# Fitting a minibinder to a tick histamine-binding protein

A tryptophan on a β-strand, with methionine and phenylalanine nearby, is the landmark of this site on female-specific histamine-binding protein 1 from Rhipicephalus appendiculatus.

Target: DKPVWADEAANGEHQDAWKHLQKLVEENYDLIKATYKNDPVWGNDFTCVGTAAQNLNEDEKNVEAWFMFMNNADTVYQHTFEKATPDKMYGYNKENAITYQTEDGQVLTDVLAFSDDNCYVIYALGPDGSGAGYELWATDYTDVPASCLEKFNEYAAGLPVRDVYTSDCLPE

Starting 66-residue minibinder: MSNIDVSKVEINEKGEVVIPLSSVKKFRDLMDYIMENPGLKGPLIKLEENEDGKMDIVLIPPEAQQ

Co-folded model of the target and the binder:
Amino acid sequence: DKPVWADEAANGEHQDAWKHLQKLVEENYDLIKATYKNDPVWGNDFTCVGTAAQNLNEDEKNVEAWFMFMNNADTVYQHTFEKATPDKMYGYNKENAITYQTEDGQVLTDVLAFSDDNCYVIYALGPDGSGAGYELWATDYTDVPASCLEKFNEYAAGLPVRDVYTSDCLPE
Amino acid sequence: MSNIDVSKVEINEKGEVVIPLSSVKKFRDLMDYIMENPGLKGPLIKLEENEDGKMDIVLIPPEAQQ
Repeated sequence: DKPVWADEAANGEHQDAWKHLQKLVEENYDLIKATYKNDPVWGNDFTCVGTAAQNLNEDEKNVEAWFMFMNNADTVYQHTFEKATPDKMYGYNKENAITYQTEDGQVLTDVLAFSDDNCYVIYALGPDGSGAGYELWATDYTDVPASCLEKFNEYAAGLPVRDVYTSDCLPE
Repeated sequence: MSNIDVSKVEINEKGEVVIPLSSVKKFRDLMDYIMENPGLKGPLIKLEENEDGKMDIVLIPPEAQQ
């Protein structure tokens, strides 16, 4: 079964994966909230996750995505670079997902559940294609747009939610 | 475009970029700075206490990693 938000006619204008990747080249995003604790790349109990992109390639339709995160001793941030390519999920005609080729050889897919100018909601798939959970991203962790917060709360209803990027990430 | 006050950014003897934590308002400002400076791509990023007891962000570019 596909998620209820995976309805291209109803929601597709907020689910354009290539447009989203192009915006990642222009703006950096912080992972505000997540419904899961363990990621195959970011590790266990990940925190302070941020992302950006560079090296947009129009001909091949990809970008180099960059992630920074913490999951170890509190003095060292980790990073990874992943080739990000738009992809189609749930029978869409237009690309609504992002497939990442990770540095350690994994291929992982995130589905764009909702996006707005300064924020977006991801449905992260596990390595076997089963859903891992939801992610709320925004350009400013202190000013999360209501549009994305409301969609995240709706789609993640009933799941445990934790804050990921907080003021603890860059302490005073 | 980075919002970090570049006048406060220093490069130490090891070739590491040292940024006072107080000069970084948001994590995105740090990410923007790194992305605008290609020689810093893929750095180790550490938080270190300086001699004054204040925190610095230390960017260790790949060429300075031993």

All structures and binding effects here are inferred by computation, and none is measured. Each round mutates the parent sequence, meaning the best design so far.

## The binder's third strand and helix

Round 1 is p.Leu47Thr, in the third strand. The starting design has no reliable docking position, so Leu47 has no assignable partners. The variant scores level with the parent sequence, still lacks a pose, and is dropped.

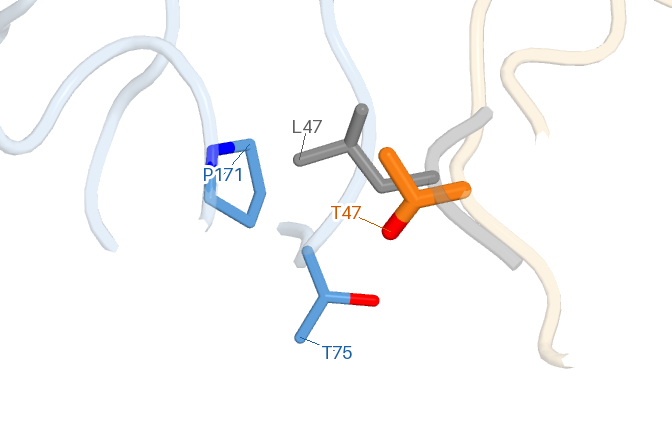
p.Leu47Thr near target Thr75 and Pro171, with the old side chain gray, the new one orange and target residues blue. Dashes in these pictures mark polar contacts in a single prediction; the discussion ignores those that don't recur across predictions.

Round 2, p.Met31Ala, shortens a helix residue whose partners are likewise unknown. The predicted effect is neutral. There is still no dependable pose to interpret, and Met31 stays.

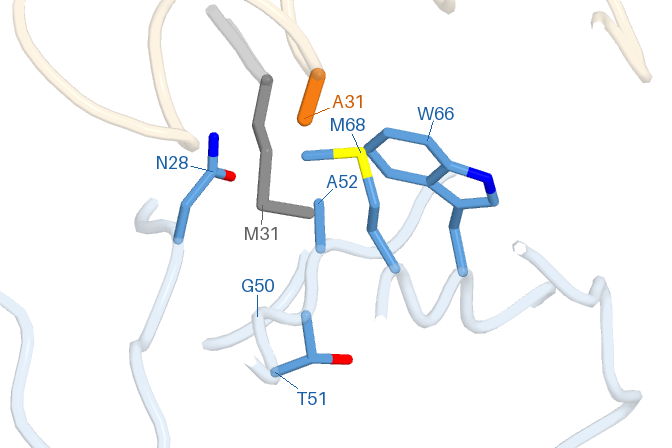
p.Met31Ala with target Ala52, Trp66 and Met68.

Round 3 is p.Phe27Leu, at another helix position without defined contacts. The predicted effect is positive, making this the parent sequence. A credible pose appears, with Leu27 against target Met68, perhaps because leucine fits more easily than a rigid ring.

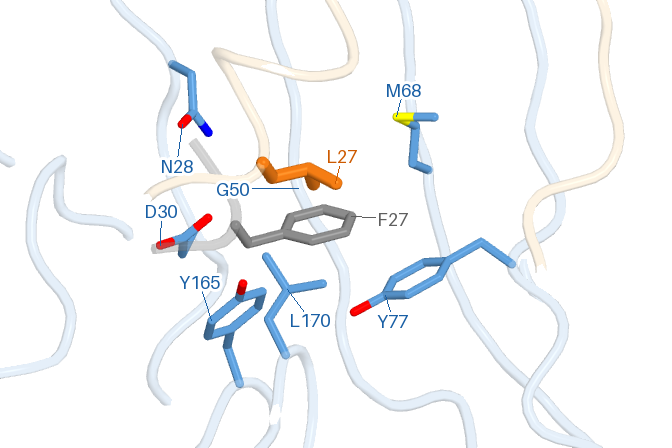
p.Phe27Leu with target Asp30, Met68 and Tyr165.

## The helix against the target's sheet

In round 4, p.Leu27Lys replaces the leucine resting on target Met68. It scores about even with the parent sequence and is not kept. The binder shifts, and Lys27 forms a salt bridge to target Asp30 and a hydrogen bond to Tyr165. These may only just repay the cost of stripping water from a charge.

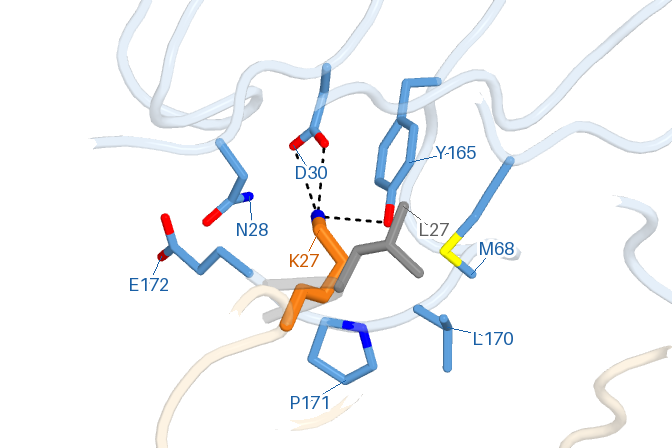
p.Leu27Lys with target Asn28, Asp30, Tyr165 and Leu170.

Round 5 combines p.Leu27Lys/p.Met35Thr. Beforehand, Leu27 touches target Met68, while Met35 lies against target Gln54 and Trp66. The pair scores far above the parent sequence and replaces it.

In a shifted pose, Lys27 pairs with target Asp30 and Glu172, hydrogen-bonds to Tyr165 and rests against Met68. Thr35 hydrogen-bonds to target Gln54. Since lysine alone makes little difference, threonine matters here, though it is never tried without lysine. Its short, polar side chain may let the helix settle better.

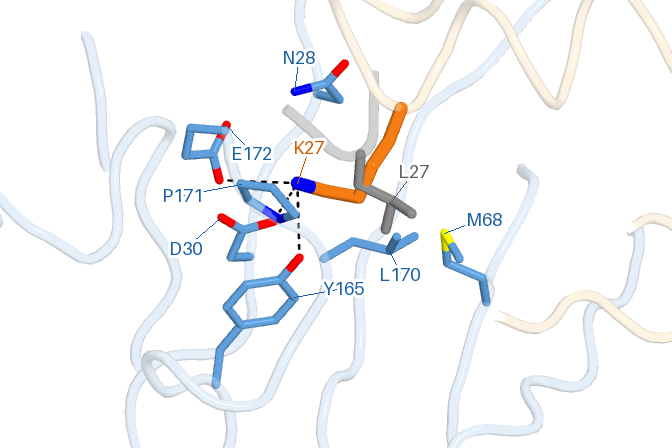
The p.Leu27Lys mutation of this pair, with target Asp30, Met68, Tyr165 and Glu172.

Round 6, p.Lys27Trp, exchanges the lysine linking those two acidic residues for an indole. The predicted effect is negative. Trp27 hydrogen-bonds to target Asp30 and Tyr165 and adds packing against Trp66 and Tyr77, but the salt bridges are gone. Complementary charge seems worth more here than extra surface.

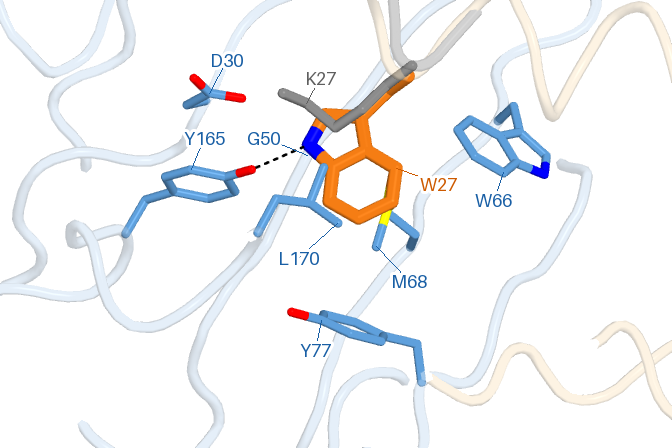
p.Lys27Trp with target Asp30, Trp66, Tyr77 and Tyr165.

Round 7 is p.Met31Phe/p.Glu36Asp. Met31 nestles among target Ala52, Ala53, Gln54, Trp66 and Phe81, whereas Glu36 has no lasting partner. This variant scores far below the parent sequence. Phe31 keeps most of those neighbors but misses Phe81, and Asp36 stays unengaged. A poorly fitting ring is the likely cause, although aspartate, a weaker helix former, could contribute.

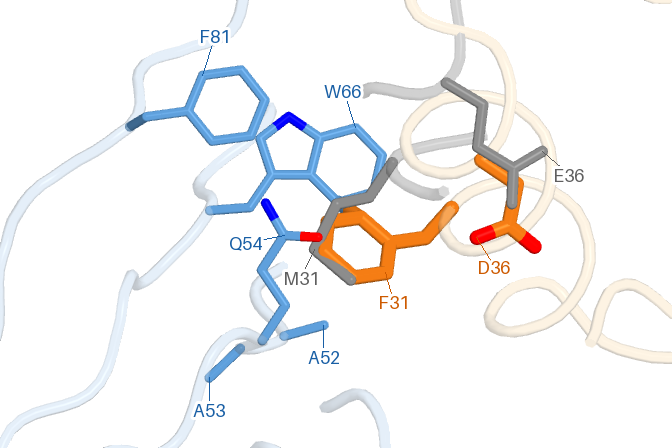
p.Met31Phe/p.Glu36Asp with target Ala53, Gln54, Trp66 and Phe81.

Round 8 tries p.Leu21Met/p.Arg28Leu. Leu21, in a loop, touches target Pro171, and Arg28 hydrogen-bonds to the target backbone at Val25, Glu27 and Ala53. The predicted effect is strongly negative. Met21 keeps Pro171 and adds target Leu170, but Leu28 only grazes the surface, and binder Thr35 loses its bond to Gln54. Placing a greasy group beside polar backbone probably hurts, though neither mutation is tested alone.

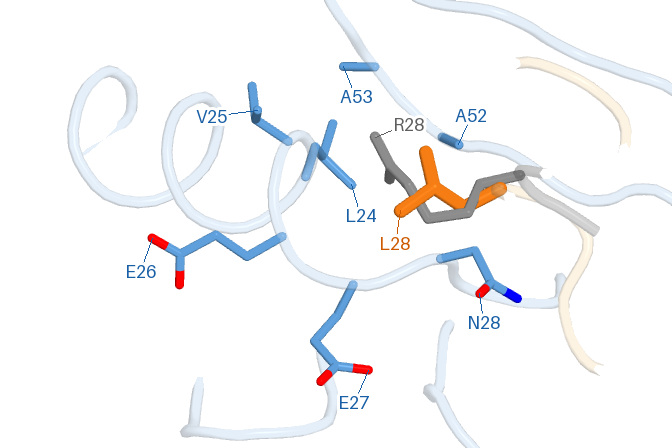
p.Arg28Leu with target Val25, Glu27 and Ala53.

In round 9, p.Met31Pro/p.Thr35Ser changes both the methionine beside target Trp66 and the threonine bonded to Gln54. The result scores far below the parent sequence. No reliable pose remains, so contacts cannot explain it. Proline lacks the amide hydrogen a helix relies on, making it the main suspect, but serine may share the blame.

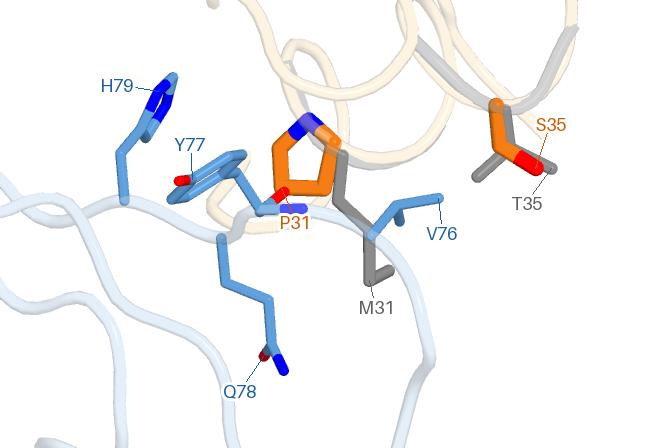
p.Met31Pro/p.Thr35Ser, with the old binder overlaid on the new pose, near target Val76, Tyr77, Gln78 and His79.

Round 10 is p.Ser23Thr/p.Met31Ala. Loop residue Ser23 has no persistent contact, while Met31 occupies the patch around target Trp66. Here the predicted effect is negative. Thr23 also stays free, and Ala31 retains target Trp66 and Phe81 but loses Ala52 through Gln54, suggesting an underfilled patch. Alanine's neutrality in round 2 may reflect having no settled interface to lose.

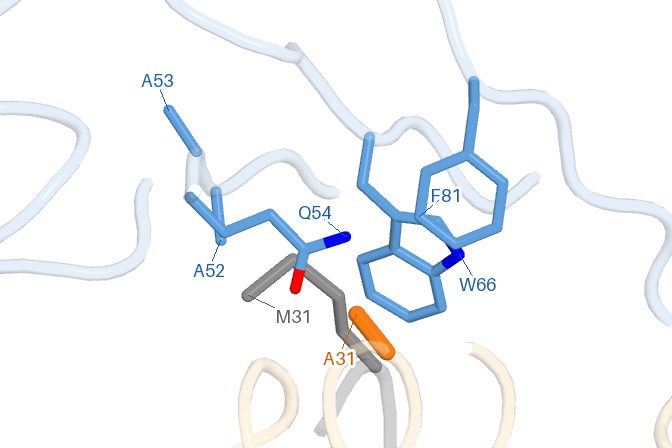
p.Met31Ala with target Ala52, Ala53, Gln54, Trp66 and Phe81.

Round 11, p.Arg28Gln, swaps the arginine bonded to the target backbone. It scores roughly level, and the parent sequence stays. The arginine's bonds give way to a hydrogen bond from Gln28's own backbone to target Asn28. Arginine therefore looks replaceable, and losing its bonds is unlikely to explain round 8 by itself.

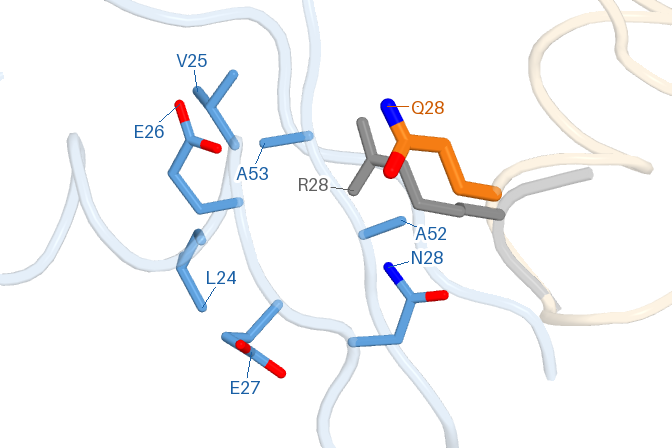
p.Arg28Gln with target Val25, Glu27, Asn28 and Ala53.

## The hydrophobic patches at target Leu170 and Trp66

Round 12 is p.Leu47Trp, enlarging the strand residue that leans on target Leu170. It scores below the parent sequence. Trp47 additionally reaches target Met70, Tyr77 and Cys169, while binder Leu21 loses Pro171. The bulky ring may disturb neighboring packing more than it helps.

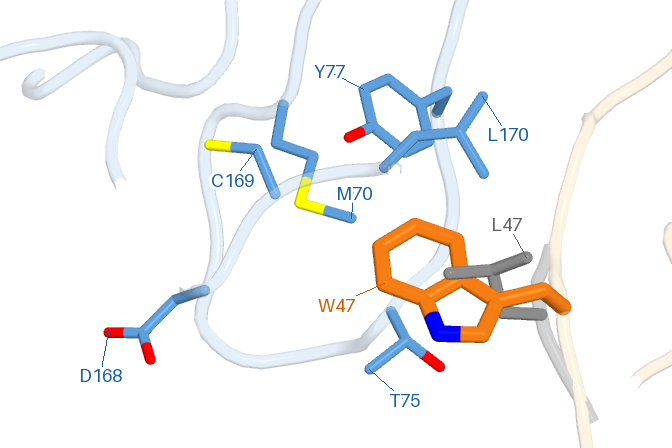
p.Leu47Trp with target Met70, Tyr77, Cys169 and Leu170.

Round 13 makes the single mutation p.Met31Trp, where methionine touches target Ala52 through Gln54, Trp66 and Phe81. The predicted effect is negative and large. The binder no longer docks reliably, leaving no contacts to read. Together with rounds 7 and 10, this suggests a space suited to a flexible, medium-sized side chain.

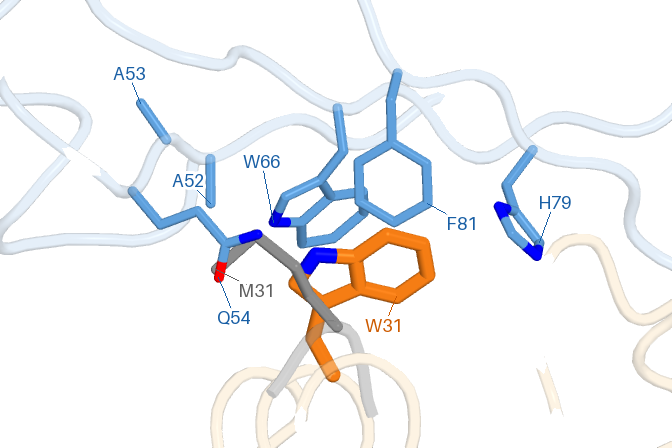
p.Met31Trp with target Ala53, Trp66, His79 and Phe81.

## The binder loop beside target His79

Round 14 is p.Pro43Ala. Pro43 rests against target His79 and hydrogen-bonds to it through the binder backbone. The variant scores far above the parent sequence and is kept.

Ala43 gives up the packing but holds the hydrogen bond, and binder Gly42 adds a backbone bond to His79. In the helix, Leu30 now meets target Trp66 and Ile34 meets Phe81. Removing proline's constraint plausibly lets both loop and helix seat more closely.

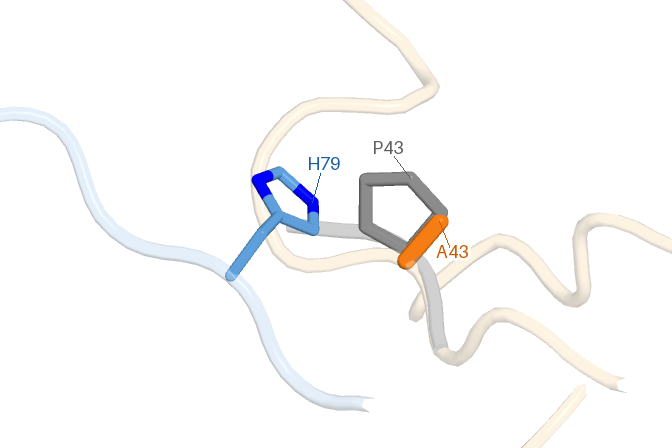
p.Pro43Ala beside target His79.

## The whole interface

The best design comes from round 14. It carries p.Phe27Lys/p.Met35Thr/p.Pro43Ala relative to the start, scores far above it, and has a confidently predicted interface.

Final sequence: MSNIDVSKVEINEKGEVVIPLSSVKKKRDLMDYITENPGLKGALIKLEENEDGKMDIVLIPPEAQQ

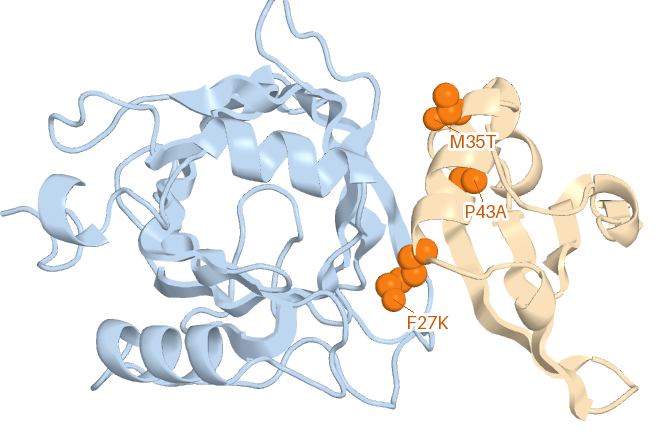
The final complex, with the target pale blue, the binder pale orange and side chains that differ from the start as orange spheres.

The predictions favor a binder helix with flexible, hydrophobic Met31 against target Trp66 and Phe81, flanked by binder Leu30 and Ile34. They prefer lysine at 27, facing target Asp30 and Tyr165, together with a small hydrogen-bonding threonine at 35, facing Gln54. Position 28 accepts polar arginine or glutamine.

Beyond the helix, they favor alanine over proline at 43, beside target His79, and leucine at 47, against target Leu170. Between those positions, binder Ile45 pairs backbone to backbone with target Tyr77. The predictions argue against tryptophan at 27, 31 or 47 and, less certainly because the mutations come in pairs, against leucine at 28 and phenylalanine, alanine or proline at 31.